Mutating a nanobody against zebrafish WDR83

This site on WD repeat domain-containing protein 83 (wdr83) from Danio rerio mixes acidic, basic and hydrophobic side chains, mostly on loops. A binder has to cover the greasy parts without stranding charged groups away from water. All structures here are model-generated, and the effects on binding are predicted from them, not measured.

Target: MAFPQPRPQAPQLPQHLWRTVDCQQGAVRAVRFNADGNYLLTCGSDKSLKLWSVSRGTLLKTYSGHGYEVLDADGSYDNSQLCSCSSDKTVILWDVASGQVTRKLRGHAGKVNCVQFNEEATVMLSGSIDGTVRCWDTRSRRMEPIQILDESQDGISSLKVSEHELLTGSVDGRVRRYDLRMGQLQVDYIGSPITCVCFSRDGQCTLSSSLDSTVRLLDKSTGEMLGEYSGHVNKGYKLDCCLTDKDTHVLSCSEDGHVYYWDLVEGSLTLKLPVGKAVVQSLSFHPTEPRLLTSMEGRVQVWGAEPEDAAENES

Starting nanobody: QVQLVETGGGLVQPGGSLRLSCTASGFTFSTYAMNWVRQAPGKGLEWLSGISSGGSYTSYADSVKGRFTISRDNAKNTLYLQMNSLQPDDTAVYFCARDLSGWSPYGTYFDYWGQGTQVTVSS

Modelled complex:
């Protein structure tokens, strides 16, 4: 048995390119890990949704049925269903294995910017430039939404579901948090059109990005701003932001071809990751590991904290 | 087919005011951010102001901030520009323009334009 040796503590930030995927979908508007992080979804301006193996980098299935660009997608945690939304004003529920459309849901009056399953995959939630969030029952054959949330004064750009909570970002400059069990609503005013929202991994904070090229971290319970992160470019695109797998850093896409990393607590720029020379449109962070997906034009890249297949060449 | 038609231009004296209108048809107006852009004689295009699809957020170029006000009436499919304290260098053709993405009020990219309305500021 070899004696274990202590390793220097390395940064746990995905900065090493592992894989490049040429998606053949036109521009990739959104890239998303599935719930377990073993698969990824690509939303194409060519109207297609594709499912890929992260580890192999290979295409598993193409989902065709949208009439215009696919803008967002999500996988159920049991990997049996996908949902997607599009500039064609629809939400589609797909059966993963067969690739067939289970439901094509109409009702939004404009582009549907975001979509996600709830935890149990019993409901899909969609947000549209029409200013509404619509809730759809995945188990019912009815084609009408079970609820419409219309508190926003302008378009919905992003939504995230965590347990019984729904977080939404609006062009009206507000982040809204709904308690879906109790029917309560909390509103945090940011003051600039919101492009992306998410929860921290510990569930105690919310993160938002906005068109003033600023990402903000708020205390969920009080609404107080805990951090503010800038230096990137976000002026005209719905760009993604997120937190790392352990809530150590804040990330943002940028129109200058980089992904920016800031230390969560200090607020200082830690890394400016060069992805390319075009808008970095979307990113997704692995649920439990320091692994990042980026999209830029028709290319998706997978990034890890160490070089892939890094050998421990200590000899 | 998308149409944008500007009206309300004309001749005005320095210090005067005008209100421009832009009537939209052929698309769902209320789901698109809209913009005003002008072109002075012999010059390039200058973005002036943008407004979000629901009207809740507005933005202005520094050259017109405080003097111009953008607004919209989604029930009438109409975009407005109220121009106050006009000066001779505001003389231009004024266009309304639709945001390419539909949701950004910062005037980054446009896919459709009106034919323009002439504004002349002269004593």
């Amino acid at each position: 048995m070899a004696f274990p040796q202590p390793r220097p503590q390395a940064p746990q930030l995905p900065q090493h390119l592992w894989r490049t995927v040429d998606c053949q979908q036109g521009a990739v508007r959104a890239v998303r890990f599935n719930a377990d992080g073993n698969y990824l979804l690509t939303c194409g301006s060519d109207k297609s949704l594709k499912l890929w193996s992260v580890s192999r980098g290979t295409l598993l299935k193409t989902y065709s049925g949208h009439g215009y660009e696919v803008l967002d997608a999500d996988g159920s945690y049991d990997n049996s269903q996908l949902c997607s939304c599009s500039s064609d004003k629809t939400v589609i529920l797909w059966d993963v294995a067969s690739g067939q459309v289970t439901r094509k849901l109409r009702g939004h009056a404009g582009k549907v910017n975001c979509v996600q399953f709830n935890e149990e995959a019993t409901v899909m939630l969609s947000g549209s430039i029409d200013g509404t969030v619509r809730c759809w029952d995945t188990r019912s054959r009815r084609m009408e939404p079970i609820q419409i949330l219309d508190e926003s004064q302008d378009g919905i750009s992003s939504l995230k579901v965590s347990e019984h909570e729904l977080l939404t970002g609006s062009v009206d400059g507000r982040v809204r948090r709904y308690d879906l069990r109790m029917g309560q609503l909390q509103v945090d005013y940011i003051g600039s059109p919101i492009t992306c929202v998410c929860f921290s991994r510990d569930g105690q904070c919310t993160l938002s990005s906005s068109l003033d090229s600023t990402v903000r971290l708020l205390d969920k319970s009080t609404g107080e701003m805990l951090g503010e992160y800038s230096g990137h470019v976000n002026k005209g695109y719905k760009l993604d932001c997120c937190l790392t797998d352990k809530d150590t850093h804040v990330l943002s896409c940028s129109e200058d071809g980089h992904v920016y990393y800031w230390d969560l607590v200090e607020g200082s720029l830690t890394l400016k990751l060069p992805v390319g020379k075009a808008v970095v449109q979307s990113l997704s962070f692995h649920p439990t590991e320091p692994r990042l997906l980026t999209s830029m034009e028709g290319r998706v890249q997978v990034w890890g904290a160490e070089p892939e297949d890094a050998a421990e060449n200590e000899s | 087919q998308v149409q944008l038609v500007e009206t309300g231009g004309g001749l005005v004296q320095p210090g005067g005011s005008l209100r421009l209108s832009c009537t939209a048809s052929g698309f769902t107006f209320s789901t698109y951010a809209m913009n005003w852009v002008r072109q002075a004689p012999g010059k390039g295009l200058e973005w002036l102001s943008g407004i979000s699809s629901g009207g809740s957020y507005t933005s202005y170029a520094d050259s017109v901030k405080g003097r111009f006000t953008i607004s919209r009436d989604n029930a009438k499919n109409t975009l407005y520009l109220q121009m106050n304290s006009l000066q001779p260098d505001d003389t231009a053709v004024y266009f309304c323009a639709r945001d390419l993405s539909g949701w950004s009020p910062y005037g980054t990219y446009f896919d459709y334009w009106g034919q323009g309305t002439q504004v002349t500021v002269s004593s």

Numbering is sequential along each chain, not an antibody scheme. Each mutant is built on the running best and compared with it.

The first mutant combines S104E and Y106P in CDR3. S104 hydrogen-bonds to the backbone of target K235, while Y106 bonds to target S192 and rests against L211. The pair is computed to be neutral and is not kept. E104 forms a salt bridge with target R29, but the proline has no lasting contact, so gain and loss may cancel.

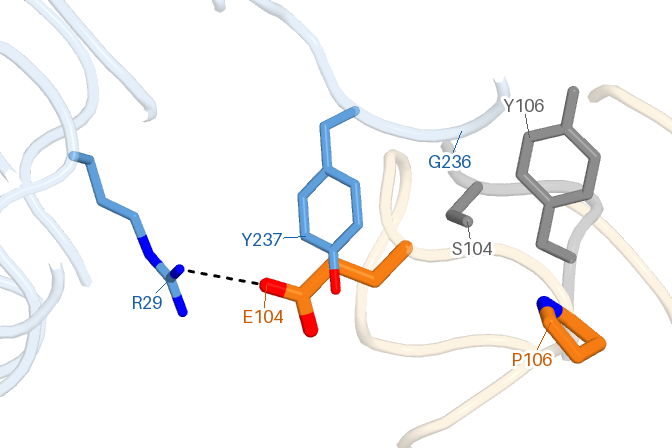
S104E and Y106P near target R29, G236 and Y237, with old side chains gray (overlaid on the new pose), new ones orange and target residues blue. Dashes in these pictures mark polar contacts in a single prediction; the text goes by what most predictions agree on, which may be fewer bonds.

Next come S30R, G102E and P105M. Of the old residues, only P105 has a steady partner, target P193. This mutant is computed to be favorable and becomes the running best. The nanobody shifts: M105 lies against target Y237, E102 grazes target K111, I129 and V171, and R30 brushes target A109 and D130. Methionine packing and complementary charges could both help, but their contributions cannot be separated.

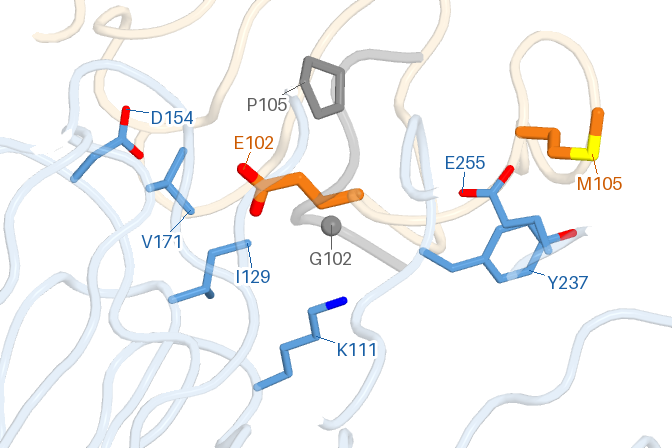
P105M and G102E with target K111, I129, V171 and Y237.

S59Y, L100P and S104E replace loosely engaged residues: S59 has no stable contact, L100 skims target K111, and S104 skims target G236 and Y237. The computed result is a tie, so nothing is carried forward. E104 pairs with target R29, Y59 just reaches target P193 and L211, and P100 makes no contact. Proline's backbone constraint may offset the salt bridge.

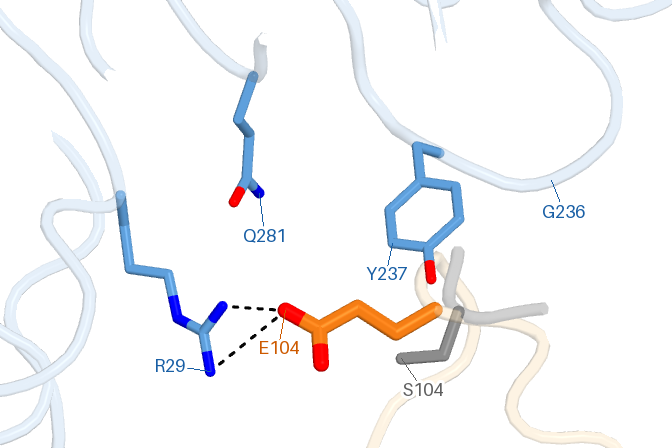
S104E with target R29, G236, Y237 and Q281.

S53H changes a CDR2 serine that sits against target I129 and hydrogen-bonds to D154. It is computed to be strongly unfavorable and is dropped. Histidine still meets I129 but loses the bond, and a new salt bridge from binder E102 to target R29 does not compensate. The loop wraps closely around D154, so a small hydroxyl probably fits where a ring cannot.

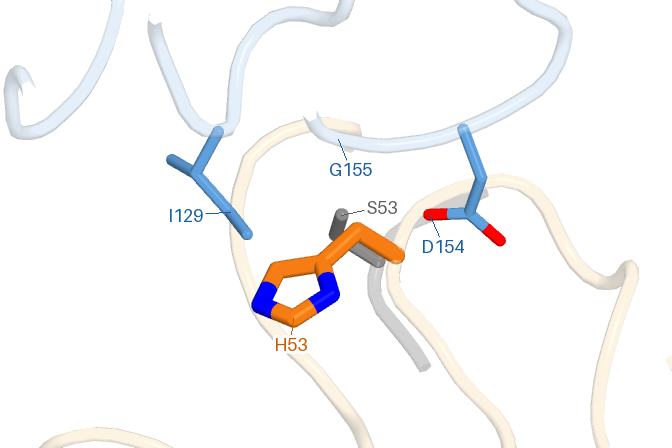
S53H with target I129, D154 and G155.

Another mutant takes S59Y and S104E without the proline, again replacing an idle S59 and an S104 that grazes target G236 and Y237. Predicted binding hardly moves, and the running best stands. Y59 finds no partner, while E104 makes backbone hydrogen bonds to G236 and Y237 but no salt bridge. Proline alone therefore seems not to explain the earlier tie.

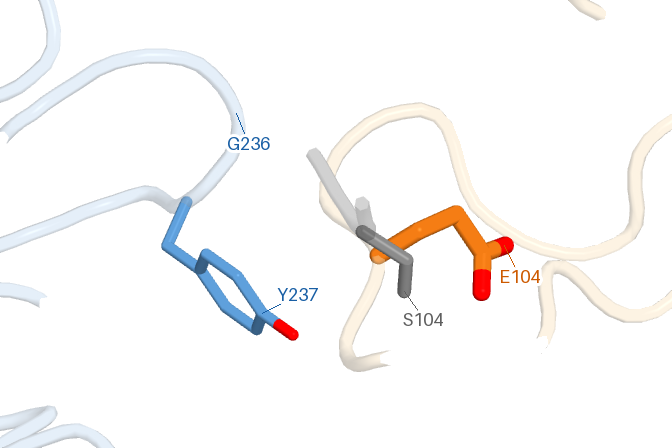
S104E with target G236 and Y237.

A33W, S56T and S104E span the three CDRs. A33 has no regular partner, S56 hydrogen-bonds to target D154 and the V171 backbone, and S104 lightly meets target G236 and Y237. Together they are computed to be favorable, and all are kept. W33 covers target V171, T56 holds D154 while contacting target Q153 and D172, and E104 bridges to target R29. Since S104E has only tied in other combinations, the added packing is a plausible, though untested, explanation.

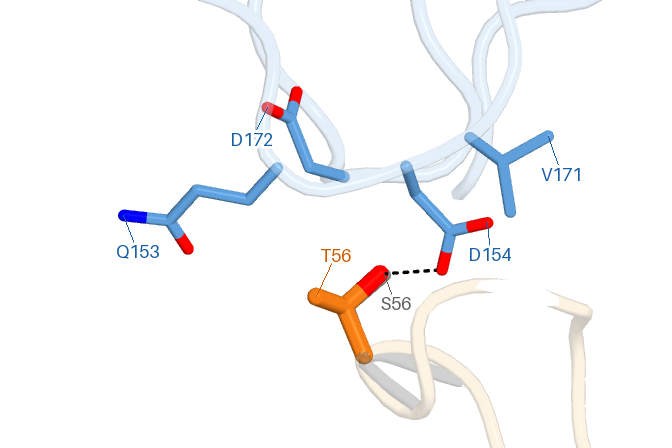
S56T with target Q153, D154, V171 and D172.

N35S, M105L and Y109S follow. At this stage M105 only brushes target G236, and N35 and Y109 touch nothing consistently. The set is computed to be neutral and is left behind. L105 settles against target G236 and Y237, but binder E104 loses its salt bridge and binder W103 leaves Y237, which looks like an even trade.

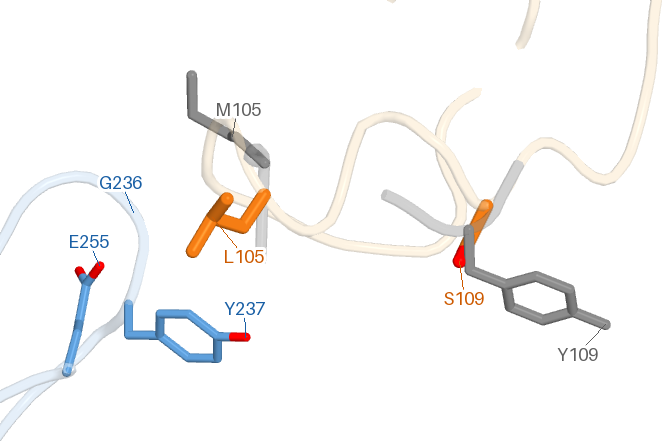
M105L and Y109S with target G236, Y237 and E255.

T56I removes a hydroxyl that bonds to target D154. There is no appreciable computed change, so threonine stays. Isoleucine preserves the backbone bond and the packing against target Q153, D154 and D172, suggesting that these matter more here than the hydroxyl.

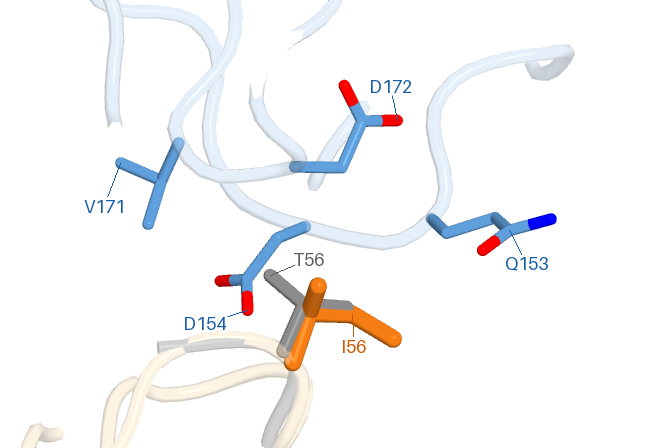
T56I with target Q153, D154, V171 and D172.

D99L, S101D and G107Y alter CDR3 residues with no persistent target contacts. The combination is computed to be favorable and takes over as the running best. D101 forms salt bridges with target R29 and K111, despite the like charge of target E69 nearby. Y107 grazes target Y237 and E297, and L99 stays out of contact. Charge pairing is the likeliest reason, although no mutant isolates it.

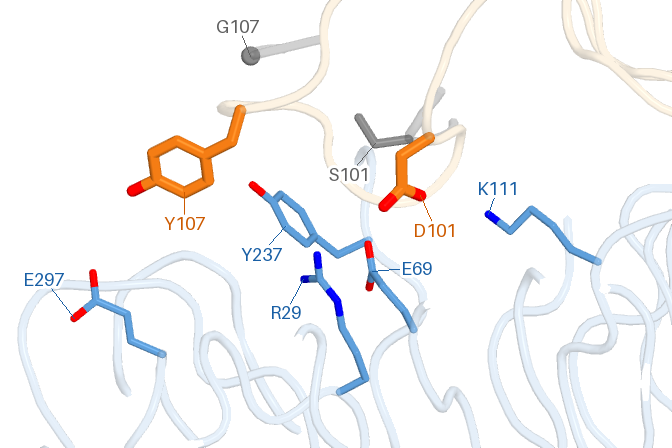
S101D and G107Y with target R29, E69, K111, Y237 and E297.

Y106F takes the hydroxyl off a tyrosine that now hydrogen-bonds to target E255 and lies against Y237 and V279. Computed to be unfavorable, it is discarded. The phenylalanine moves to target K235 and G236, which binder M105 no longer contacts. The hydroxyl may help position the ring in this pose.

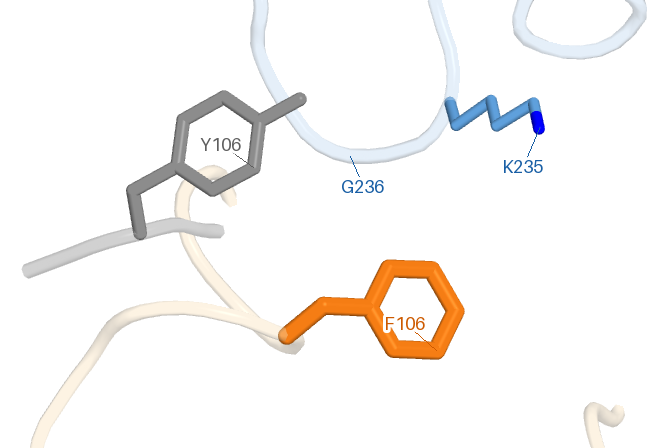
Y106F with target K235 and G236.

T28I is then combined with Y106F. T28 in CDR1 just reaches target A109, and Y106 has its bond to target E255. This time the computed outcome is level with the running best, and neither mutation is kept. I28 rests against A109, and F106 against target K235 and Y237. That packing may make up for the missing hydroxyl, whose value seems to depend on context.

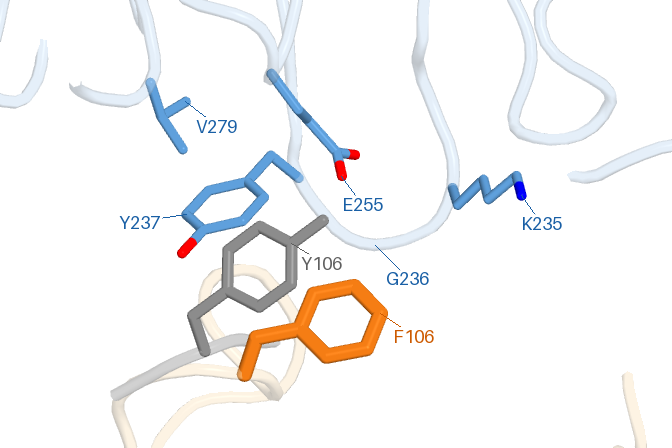
Y106F with target K235, G236, Y237, E255 and V279.

T28E and L100P replace the threonine at the edge of target A109 and a leucine that now lacks a partner. They are computed to be neutral and are not adopted. E28 still only skims A109, and P100 stays off the target, so probably neither position contributes much directly.

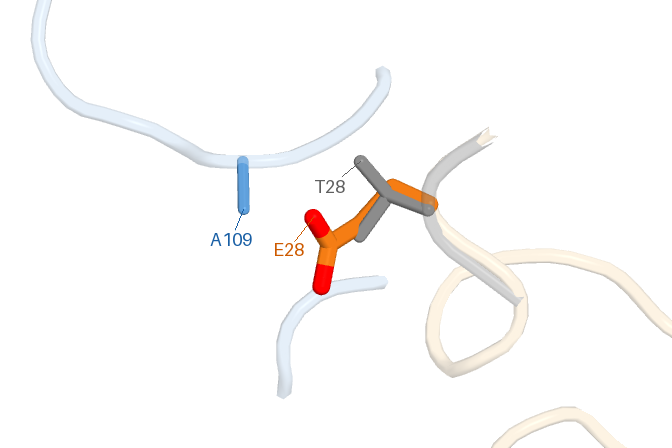
T28E with target A109.

M105Q puts an amide where methionine lies along target K235, G236 and Y237. Predicted binding is about unchanged, and methionine remains. Q105 hydrogen-bonds to target R29 and, through its backbone, to Y237, while binder D101 loses its bridge to R29. One polar partner apparently replaces another.

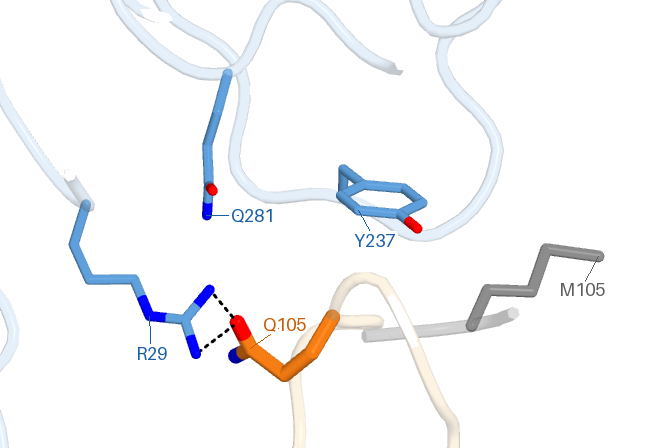
M105Q with target R29, Y237 and Q281.

T28I alone again replaces the threonine that grazes target A109. It too is computed to be neutral and is not retained. I28 makes only glancing contact with target K89 and A109, leaving it unclear why Y106F is tolerated alongside it.

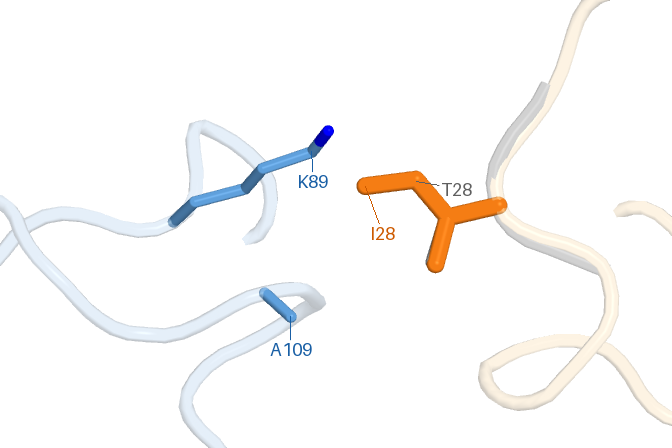
T28I with target K89 and A109.

The overall best carries S30R, A33W, S56T, D99L, S101D, G102E, S104E, P105M and G107Y. It is computed to be far more favorable than the start, with a confidently predicted interface.

Final nanobody: QVQLVETGGGLVQPGGSLRLSCTASGFTFRTYWMNWVRQAPGKGLEWLSGISSGGTYTSYADSVKGRFTISRDNAKNTLYLQMNSLQPDDTAVYFCARLLDEWEMYYTYFDYWGQGTQVTVSS

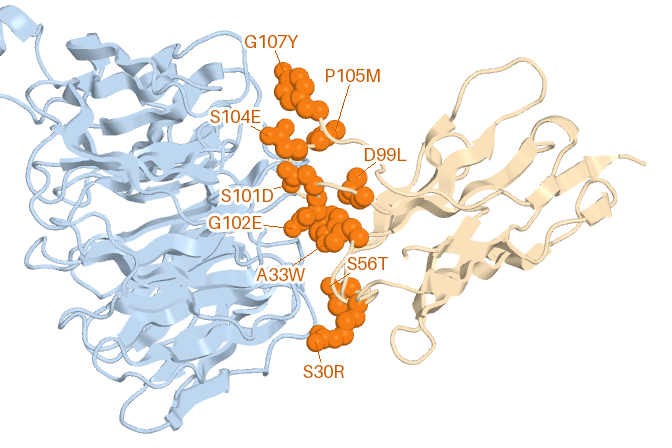
The final complex, with the target pale blue, the nanobody pale orange and mutated side chains as orange spheres.

The predictions favor a binder whose residues 52 to 56 surround target D154 with side-chain and backbone hydrogen bonds. Position 53 does best as serine, while 56 accepts threonine or isoleucine. They also favor designs with acidic residues at binder 101, 102 and 104 facing target R29 and K111, though each arrives with other mutations. Binder W33 and W103 cover target V171, and W103, never varied, extends to target L211 and Y237. Tyrosine is the safer choice at binder 106, opposite target E255, whereas 105 tolerates methionine, leucine or glutamine.

On this evidence, avoid a bulky ring at 53 and removing the Y106 hydroxyl on its own, and do not assume that one more salt bridge will improve predicted binding.